Client: The target is an STIV orfB116 family protein from Metallosphaera sp.

Target sequence: MTTYVSNSFSLGMIPSGGLLSVVPITKDDFCSAITDGKSIIGHPATAQVLTTMCQKEVKVNRQAVTLQKGDIVVVAQVLTRLDEGKVLSAEEVKQLVEQGKLTFMKVTLL

Starting nanobody, numbered sequentially: QVQLVESGGGLVQVGGSLRLSCVVSGSISSLGLIGWYRQAPGKRREMVADIFASGIITYAGSVKGRFTISRDNAKKTSYLQMNNVKPEDTGVYYCRLLTSGEYWGQGTQVTVSS

The two are predicted to dock like this:
Amino acid sequence: MTTYVSNSFSLGMIPSGGLLSVVPITKDDFCSAITDGKSIIGHPATAQVLTTMCQKEVKVNRQAVTLQKGDIVVVAQVLTRLDEGKVLSAEEVKQLVEQGKLTFMKVTLL
Amino acid sequence: QVQLVESGGGLVQVGGSLRLSCVVSGSISSLGLIGWYRQAPGKRREMVADIFASGIITYAGSVKGRFTISRDNAKKTSYLQMNNVKPEDTGVYYCRLLTSGEYWGQGTQVTVSS
């Protein structure tokens, strides 16, 4: 059983079909689920924002994965443009979450 | 140091009910995601249900509508209420905690008899 941290979900991650559970989760739920650093995030600005938000390192690690039953993907969706080279403060990240511009989902392959 | 202990397993008739408990002990800063998994002989361990500290829940399709997961954060305990049990629910039920690490209990046997 593996938990992945991603900024997206694609059908290419699903091996041959099946059922997905897709549920919205809170910021704190997302941060509690990223403990082992199974990042597949390829975007450095996103990884930086999530690192600031969770106070835990989220690595840049672009990697194609194929899920197995029971695997979890915690997905962070950034619904606004992140300026390259700008490191957002903890308060700025908090505002993105409160404004719904940074949202979180849990995807489980059943 | 962190330990998960399942209890409440046993023999139950088809259509019956059983309640499992998982108590988390030890020093831990956050309970995170608590899950229930099961394994029948010769099969892979499969997810049954899990629950975040926030109360957000996921069920496997095979148990949705029959099983209810809950948690009591003050008692560091998760419960799995199993209703209308079927023969395919037979197996060893494991509690899983995902937080600053991954932890598993030793499991409790559930046997559904006709």

Consultant: All structures and outcomes here are model predictions, so experiments could show something different.

Client: Ala53, in the binder's CDR2, only grazes the target's Asp29. After p.Ala53Val, does predicted binding go down?

Consultant: Yes, it goes down, so we keep the starting design. Valine also just brushes Asp29, and the contacts don't explain the loss.

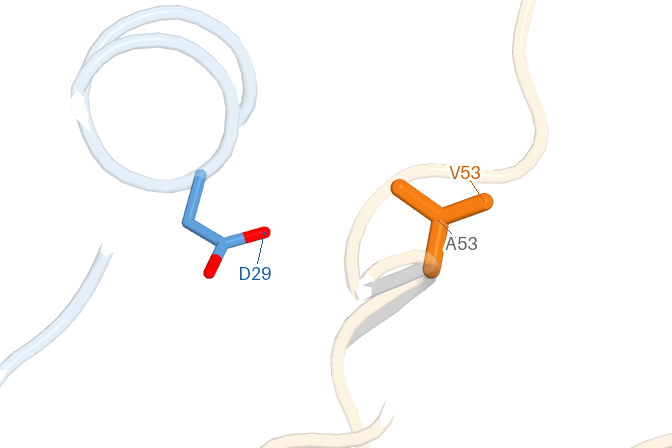
The change p.Ala53Val beside target Asp29, with the old side chain gray, the new one orange and target residues blue. In every panel, a dashed line is a polar contact in that particular model; the discussion ignores those that don't recur across predictions.

Client: The binder's Asp50, in CDR2, forms a salt bridge with target Lys106. If we make p.Asp50Gly, do we lose affinity?

Consultant: Yes, predicted affinity falls sharply, and no reliable binding pose emerges. Glycine has no side chain, so the lysine probably loses an important charged partner.

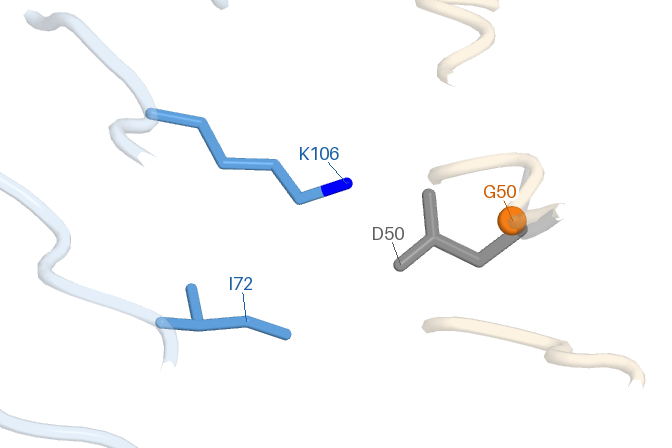
The change p.Asp50Gly, overlaid on the earlier pose, near target Ile72 and Lys106.

Client: In the binder's CDR3, Arg96 grazes target Met1, Thr3 and Ile72, Thr99 hydrogen-bonds through its backbone to Thr35, and Glu102 brushes Met1. Tell me if p.Arg96Val, p.Thr99Ser and p.Glu102Gln together compromise binding.

Consultant: They don't; they strengthen predicted binding, and this becomes the working design. Val96 packs against target Met1 and Gln102 hydrogen-bonds to its backbone, while Ser99 only skims Ser32, Thr35 and Asp36. The binder's Leu98 shifts from target Thr3 to Met1, and its framework Tyr37 gains a hydrogen bond to the target's Gly70 backbone. A closer grip on Met1 may help, but no single change can take the credit.

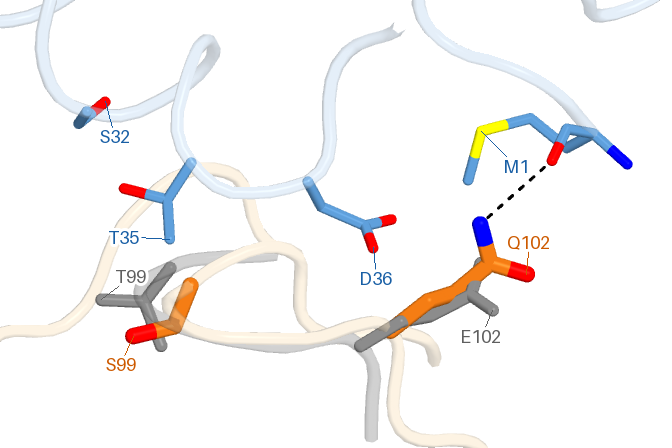
The changes p.Thr99Ser and p.Glu102Gln with target Met1, Ser32, Thr35 and Asp36.

Client: The binder's Ile56 rests on target Ile25, its Thr58 hydrogen-bonds to Lys106, and its Ser100 grazes Thr35. What's the effect of p.Ile56Val, p.Thr58Asn and p.Ser100Asp on binding?

Consultant: Strongly negative in the prediction, with no trustworthy pose. Valine may offer less hydrophobic contact, asparagine may misplace the hydrogen bond, and aspartate may repel target Asp36. Their effects can't be separated.

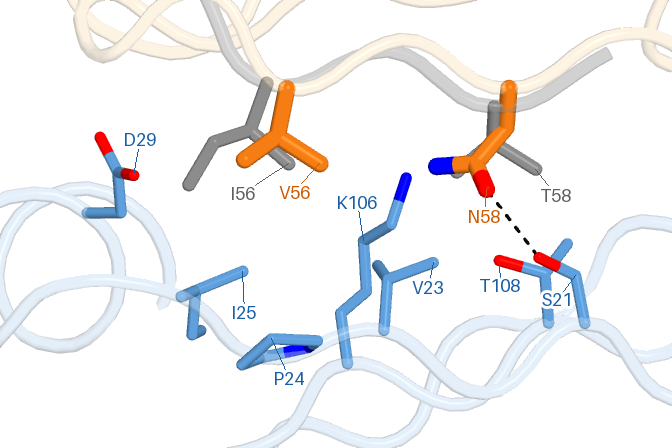
The changes p.Ile56Val and p.Thr58Asn near target Val23, Ile25 and Lys106.

Client: The binder's Asp50 pairs with target Lys106, its Phe52 lies against Ile25, Asp29 and Lys106, and its Gly101 brushes Asp36. Is the p.Asp50Pro, p.Phe52Ile and p.Gly101Arg variant a stronger binder than the working design?

Consultant: No, it is predicted to be far weaker, and its placement is uncertain. Removing both the acid and the aromatic ring beside Lys106 is a plausible cause, though the arginine could contribute.

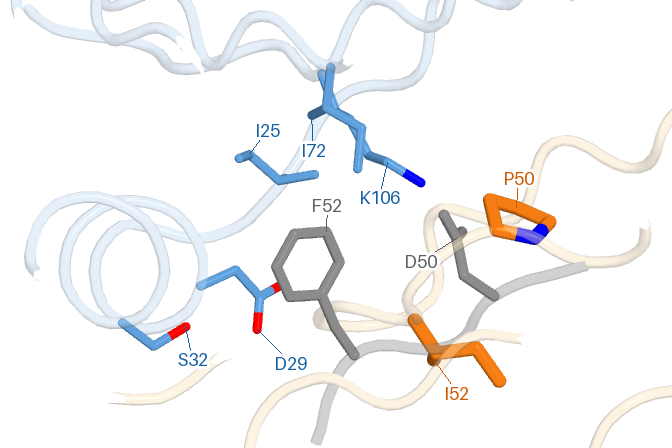
The changes p.Phe52Ile and p.Asp50Pro, overlaid on the earlier pose, near target Ile25, Asp29 and Lys106.

Client: The binder's Val96 and Leu98 both press against target Met1. After p.Val96Arg and p.Leu98Pro, does binding go down?

Consultant: No, predicted binding goes up instead, and we carry both forward. The restored Arg96 hydrogen-bonds to the backbone of target Met1, and Pro98's backbone bonds to Thr3. The binder's Ser99 now packs against target Ala33 and shares a backbone hydrogen bond with Asp36, although Tyr37 and Gln102 lose their hydrogen bonds. Proline may steady CDR3 in a useful shape, but this pair doesn't isolate its effect.

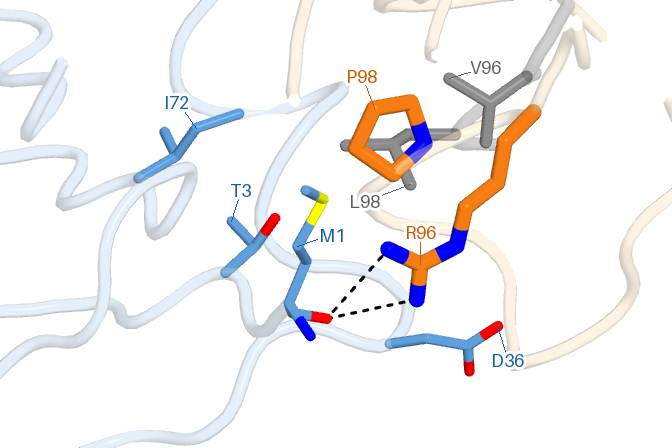
The changes p.Leu98Pro and p.Val96Arg with target Met1, Thr3, Asp36 and Ile72.

Client: The binder's Ser54 hydrogen-bonds to target Asp29, while its Tyr59 and Ser100 lightly touch Leu110 and Asp36, respectively. If we make p.Ser54Pro, p.Tyr59His and p.Ser100Leu, do we lose affinity?

Consultant: Yes, computed affinity falls steeply, with no dependable pose. Proline cannot donate a hydrogen bond to Asp29, which makes it a suspect, but the other changes may matter too.

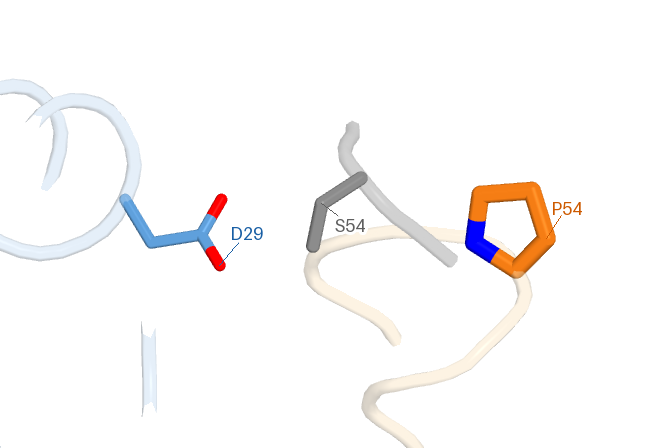
The change p.Ser54Pro, overlaid on the earlier pose, beside target Asp29.

Client: The binder's Phe52 sits against target Ile25, Asp29 and Lys106. Tell me if p.Phe52Tyr compromises binding.

Consultant: Yes, predicted binding is severely compromised, and the binder finds no convincing position. Tyrosine adds only a hydroxyl, so this spot may lack room for it or a partner to satisfy it.

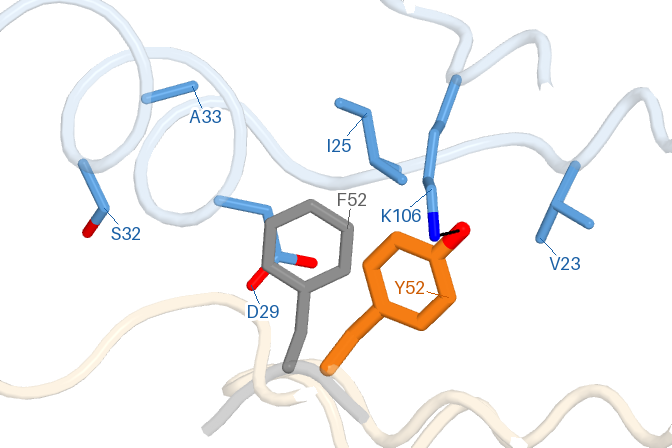
The change p.Phe52Tyr among target Ile25, Asp29, Ala33 and Lys106.

Client: The binder's Ser54, Thr58 and Pro98 hydrogen-bond to target Asp29, Lys106 and Thr3, respectively. What's the effect of p.Ser54Asp, p.Thr58Ile and p.Pro98Ala?

Consultant: The predicted effect is very negative, with no reliable pose. Aspartate would face a like charge at Asp29, isoleucine has no hydroxyl for Lys106, and alanine may loosen the loop. Any of these could be responsible.

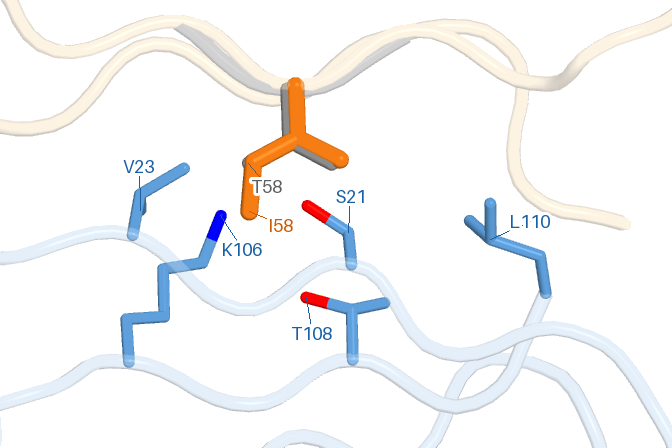
The change p.Thr58Ile, overlaid on the earlier pose, near target Ser21, Val23 and Lys106.

Client: The binder's Ser99 packs against target Ala33 and has that backbone bond with Asp36. Is the p.Ser99Thr variant stronger than the working design?

Consultant: Yes, it is predicted to be stronger and becomes our working design. The restored threonine still packs against Ala33, though without the Asp36 bond. Its extra methyl may improve the fit or stiffen the loop, but the contacts alone don't explain the gain.

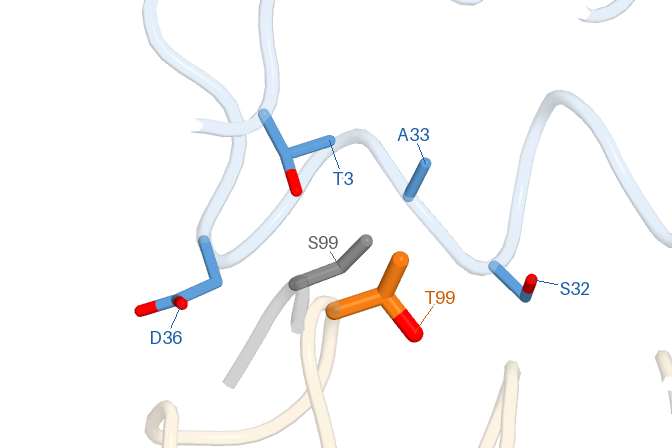
The change p.Ser99Thr with target Thr3, Ser32, Ala33 and Asp36.

Client: The binder's Arg96 hydrogen-bonds to the backbone of target Met1. After p.Arg96Tyr, does binding go down?

Consultant: Yes, modelled binding goes down. Tyrosine only grazes Met1, and the binder's Pro98 loses its bond to target Thr3. The rigid ring probably neither bonds as arginine does nor packs as valine did.

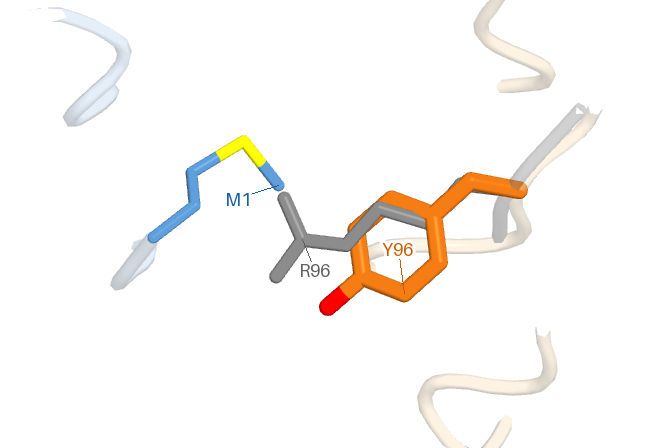
The change p.Arg96Tyr beside target Met1.

Client: Back to the binder's Asp50 and its salt bridge with target Lys106. If we make p.Asp50Glu, do we lose affinity?

Consultant: Yes, predicted affinity falls, though less than with glycine earlier. Glutamate keeps the salt bridge and adds packing against target Ile72. Charge alone seems insufficient, and the shorter aspartate probably fits the spacing better.

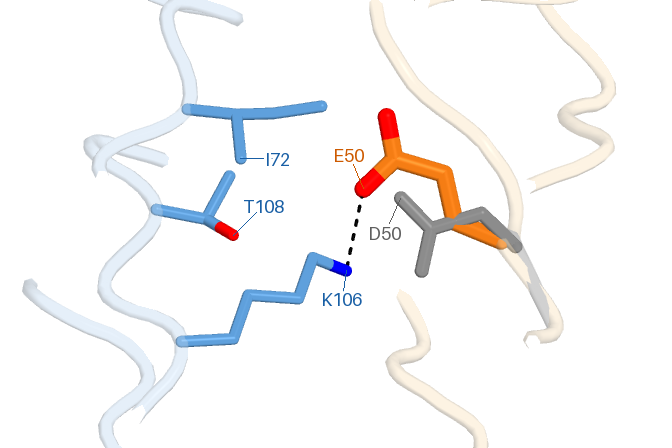
The change p.Asp50Glu with target Ile72, Lys106 and Thr108.

Client: The binder's Pro98 bonds through its backbone to target Thr3, and its Thr99 rests on Ala33. Tell me if p.Pro98Gln and p.Thr99Asn compromise binding.

Consultant: Yes, computed binding is compromised. Yet Gln98 hydrogen-bonds to target Thr3, while Asn99 packs against Ser32 and Ala33, hydrogen-bonds to Ser32 and reaches Asp36 through its backbone. The added contacts may not repay the cost of a more flexible loop.

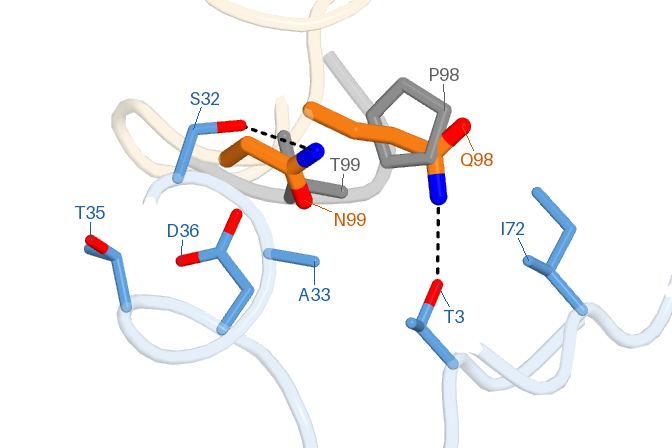
The changes p.Thr99Asn and p.Pro98Gln with target Thr3, Ser32, Ala33 and Asp36.

Client: The binder's Phe52 spans target Ile25, Asp29 and Lys106. What's the effect of p.Phe52Gln?

Consultant: Sharply negative, by prediction. Glutamine packs only against Asp29. A flexible polar side chain apparently can't replace a flat, nonpolar ring against Ile25 and the lysine's carbon chain.

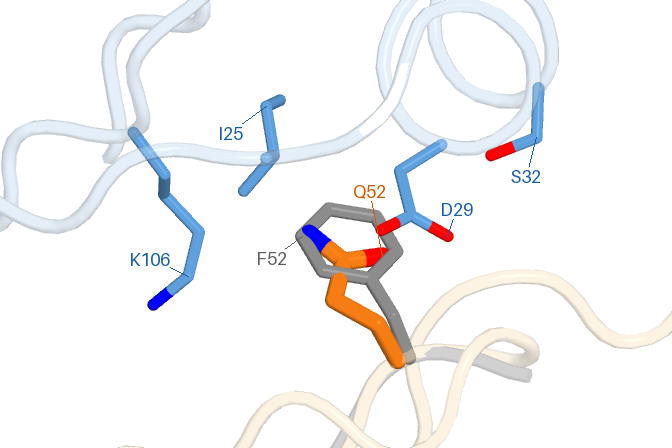
The change p.Phe52Gln near target Ile25, Asp29, Ser32 and Lys106.

Client: Take the binder's Pro98 again, with its backbone bond to target Thr3. Is p.Pro98Gln alone stronger than the working design?

Consultant: No, it is predicted to be much weaker, without a credible pose. That supports a role for proline in shaping the loop. It also suggests that Asn99's contacts partly cushioned the loss when the two changes came together.

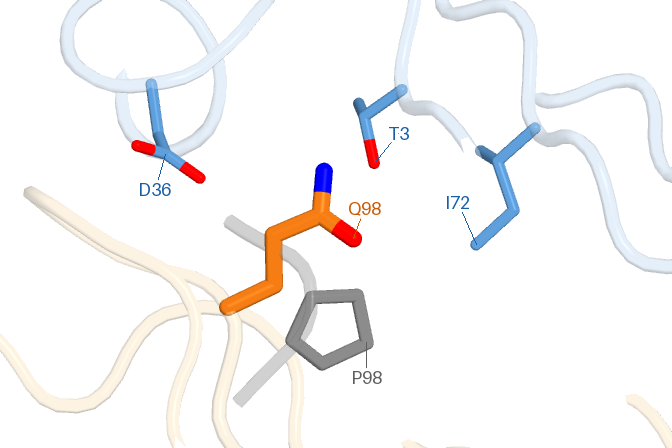
The change p.Pro98Gln, overlaid on the earlier pose, near target Thr3, Asp36 and Ile72.

Client: The binder's Thr58 hydrogen-bonds to target Lys106. After p.Thr58Ala, does binding go down?

Consultant: Yes, predicted binding drops a long way. Alanine merely skims target Ser21, Val23 and Lys106. This change stands alone, so it points to threonine's hydroxyl, and perhaps its branched shape, as important.

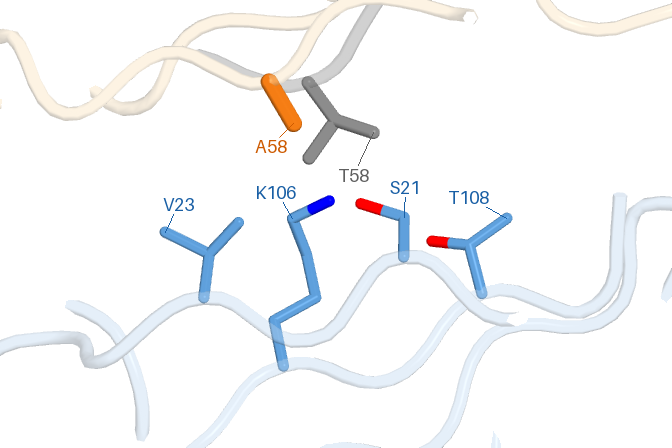
The change p.Thr58Ala with target Ser21, Val23, Lys106 and Thr108.

Client: Besides Thr58's bond to target Lys106, the binder has Ser100 brushing Asp36. If we make p.Thr58Met and p.Ser100Thr, do we lose affinity?

Consultant: Yes, expected affinity falls heavily, and no pose is dependable. Methionine is longer and lacks the hydroxyl, consistent with the alanine result, though a contribution from Thr100 can't be excluded.

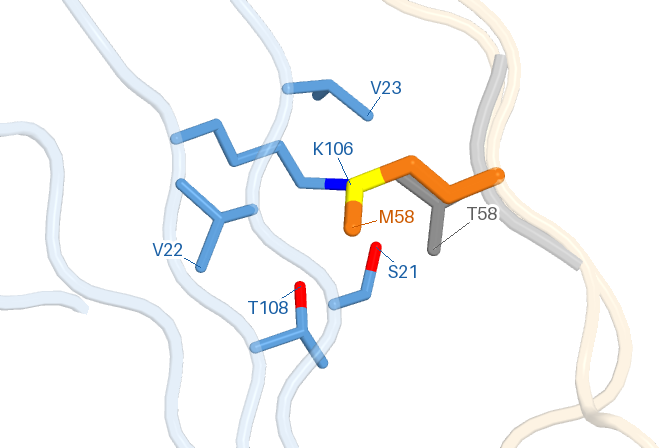
The change p.Thr58Met, overlaid on the earlier pose, near target Ser21, Val23 and Lys106.

Client: Which design is best overall?

Consultant: The working design reached with p.Ser99Thr, which has a confidently modelled interface and is predicted to bind far better than the start. Since positions 96 and 99 return to their original residues, it differs only by p.Leu98Pro and p.Glu102Gln.

Final sequence: QVQLVESGGGLVQVGGSLRLSCVVSGSISSLGLIGWYRQAPGKRREMVADIFASGIITYAGSVKGRFTISRDNAKKTSYLQMNNVKPEDTGVYYCRLPTSGQYWGQGTQVTVSS

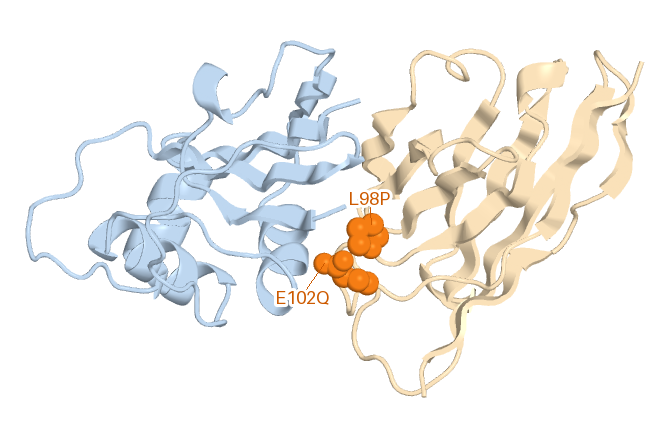
The final complex, with the target pale blue, the binder pale orange and side chains that differ from the start as orange spheres.

Client: So what does this target want from a binder?

Consultant: The predictions favor a closely fitted CDR2 around target Lys106: a short acid at binder position 50, an unsubstituted aromatic ring at 52 and a small hydroxyl side chain at 58. The binder's Ser54 bonds to target Asp29 and its Ile56 packs against Ile25, though neither is changed on its own.

In CDR3, they favor Arg96 reaching the target's Met1 backbone, a rigid Pro98 at Thr3 and a compact Thr99 against Ala33. The binder's framework Tyr37 also packs against Met1, while its Arg44 lies near target Lys69, a possible repulsion that remains untested.

They disfavor removing or lengthening the acid at 50, polar substitutions at 52, losing the hydroxyl at 58, valine at 53, tyrosine at 96 and glutamine at 98. Extra contacts alone don't ensure better predicted binding here; fit appears to matter more.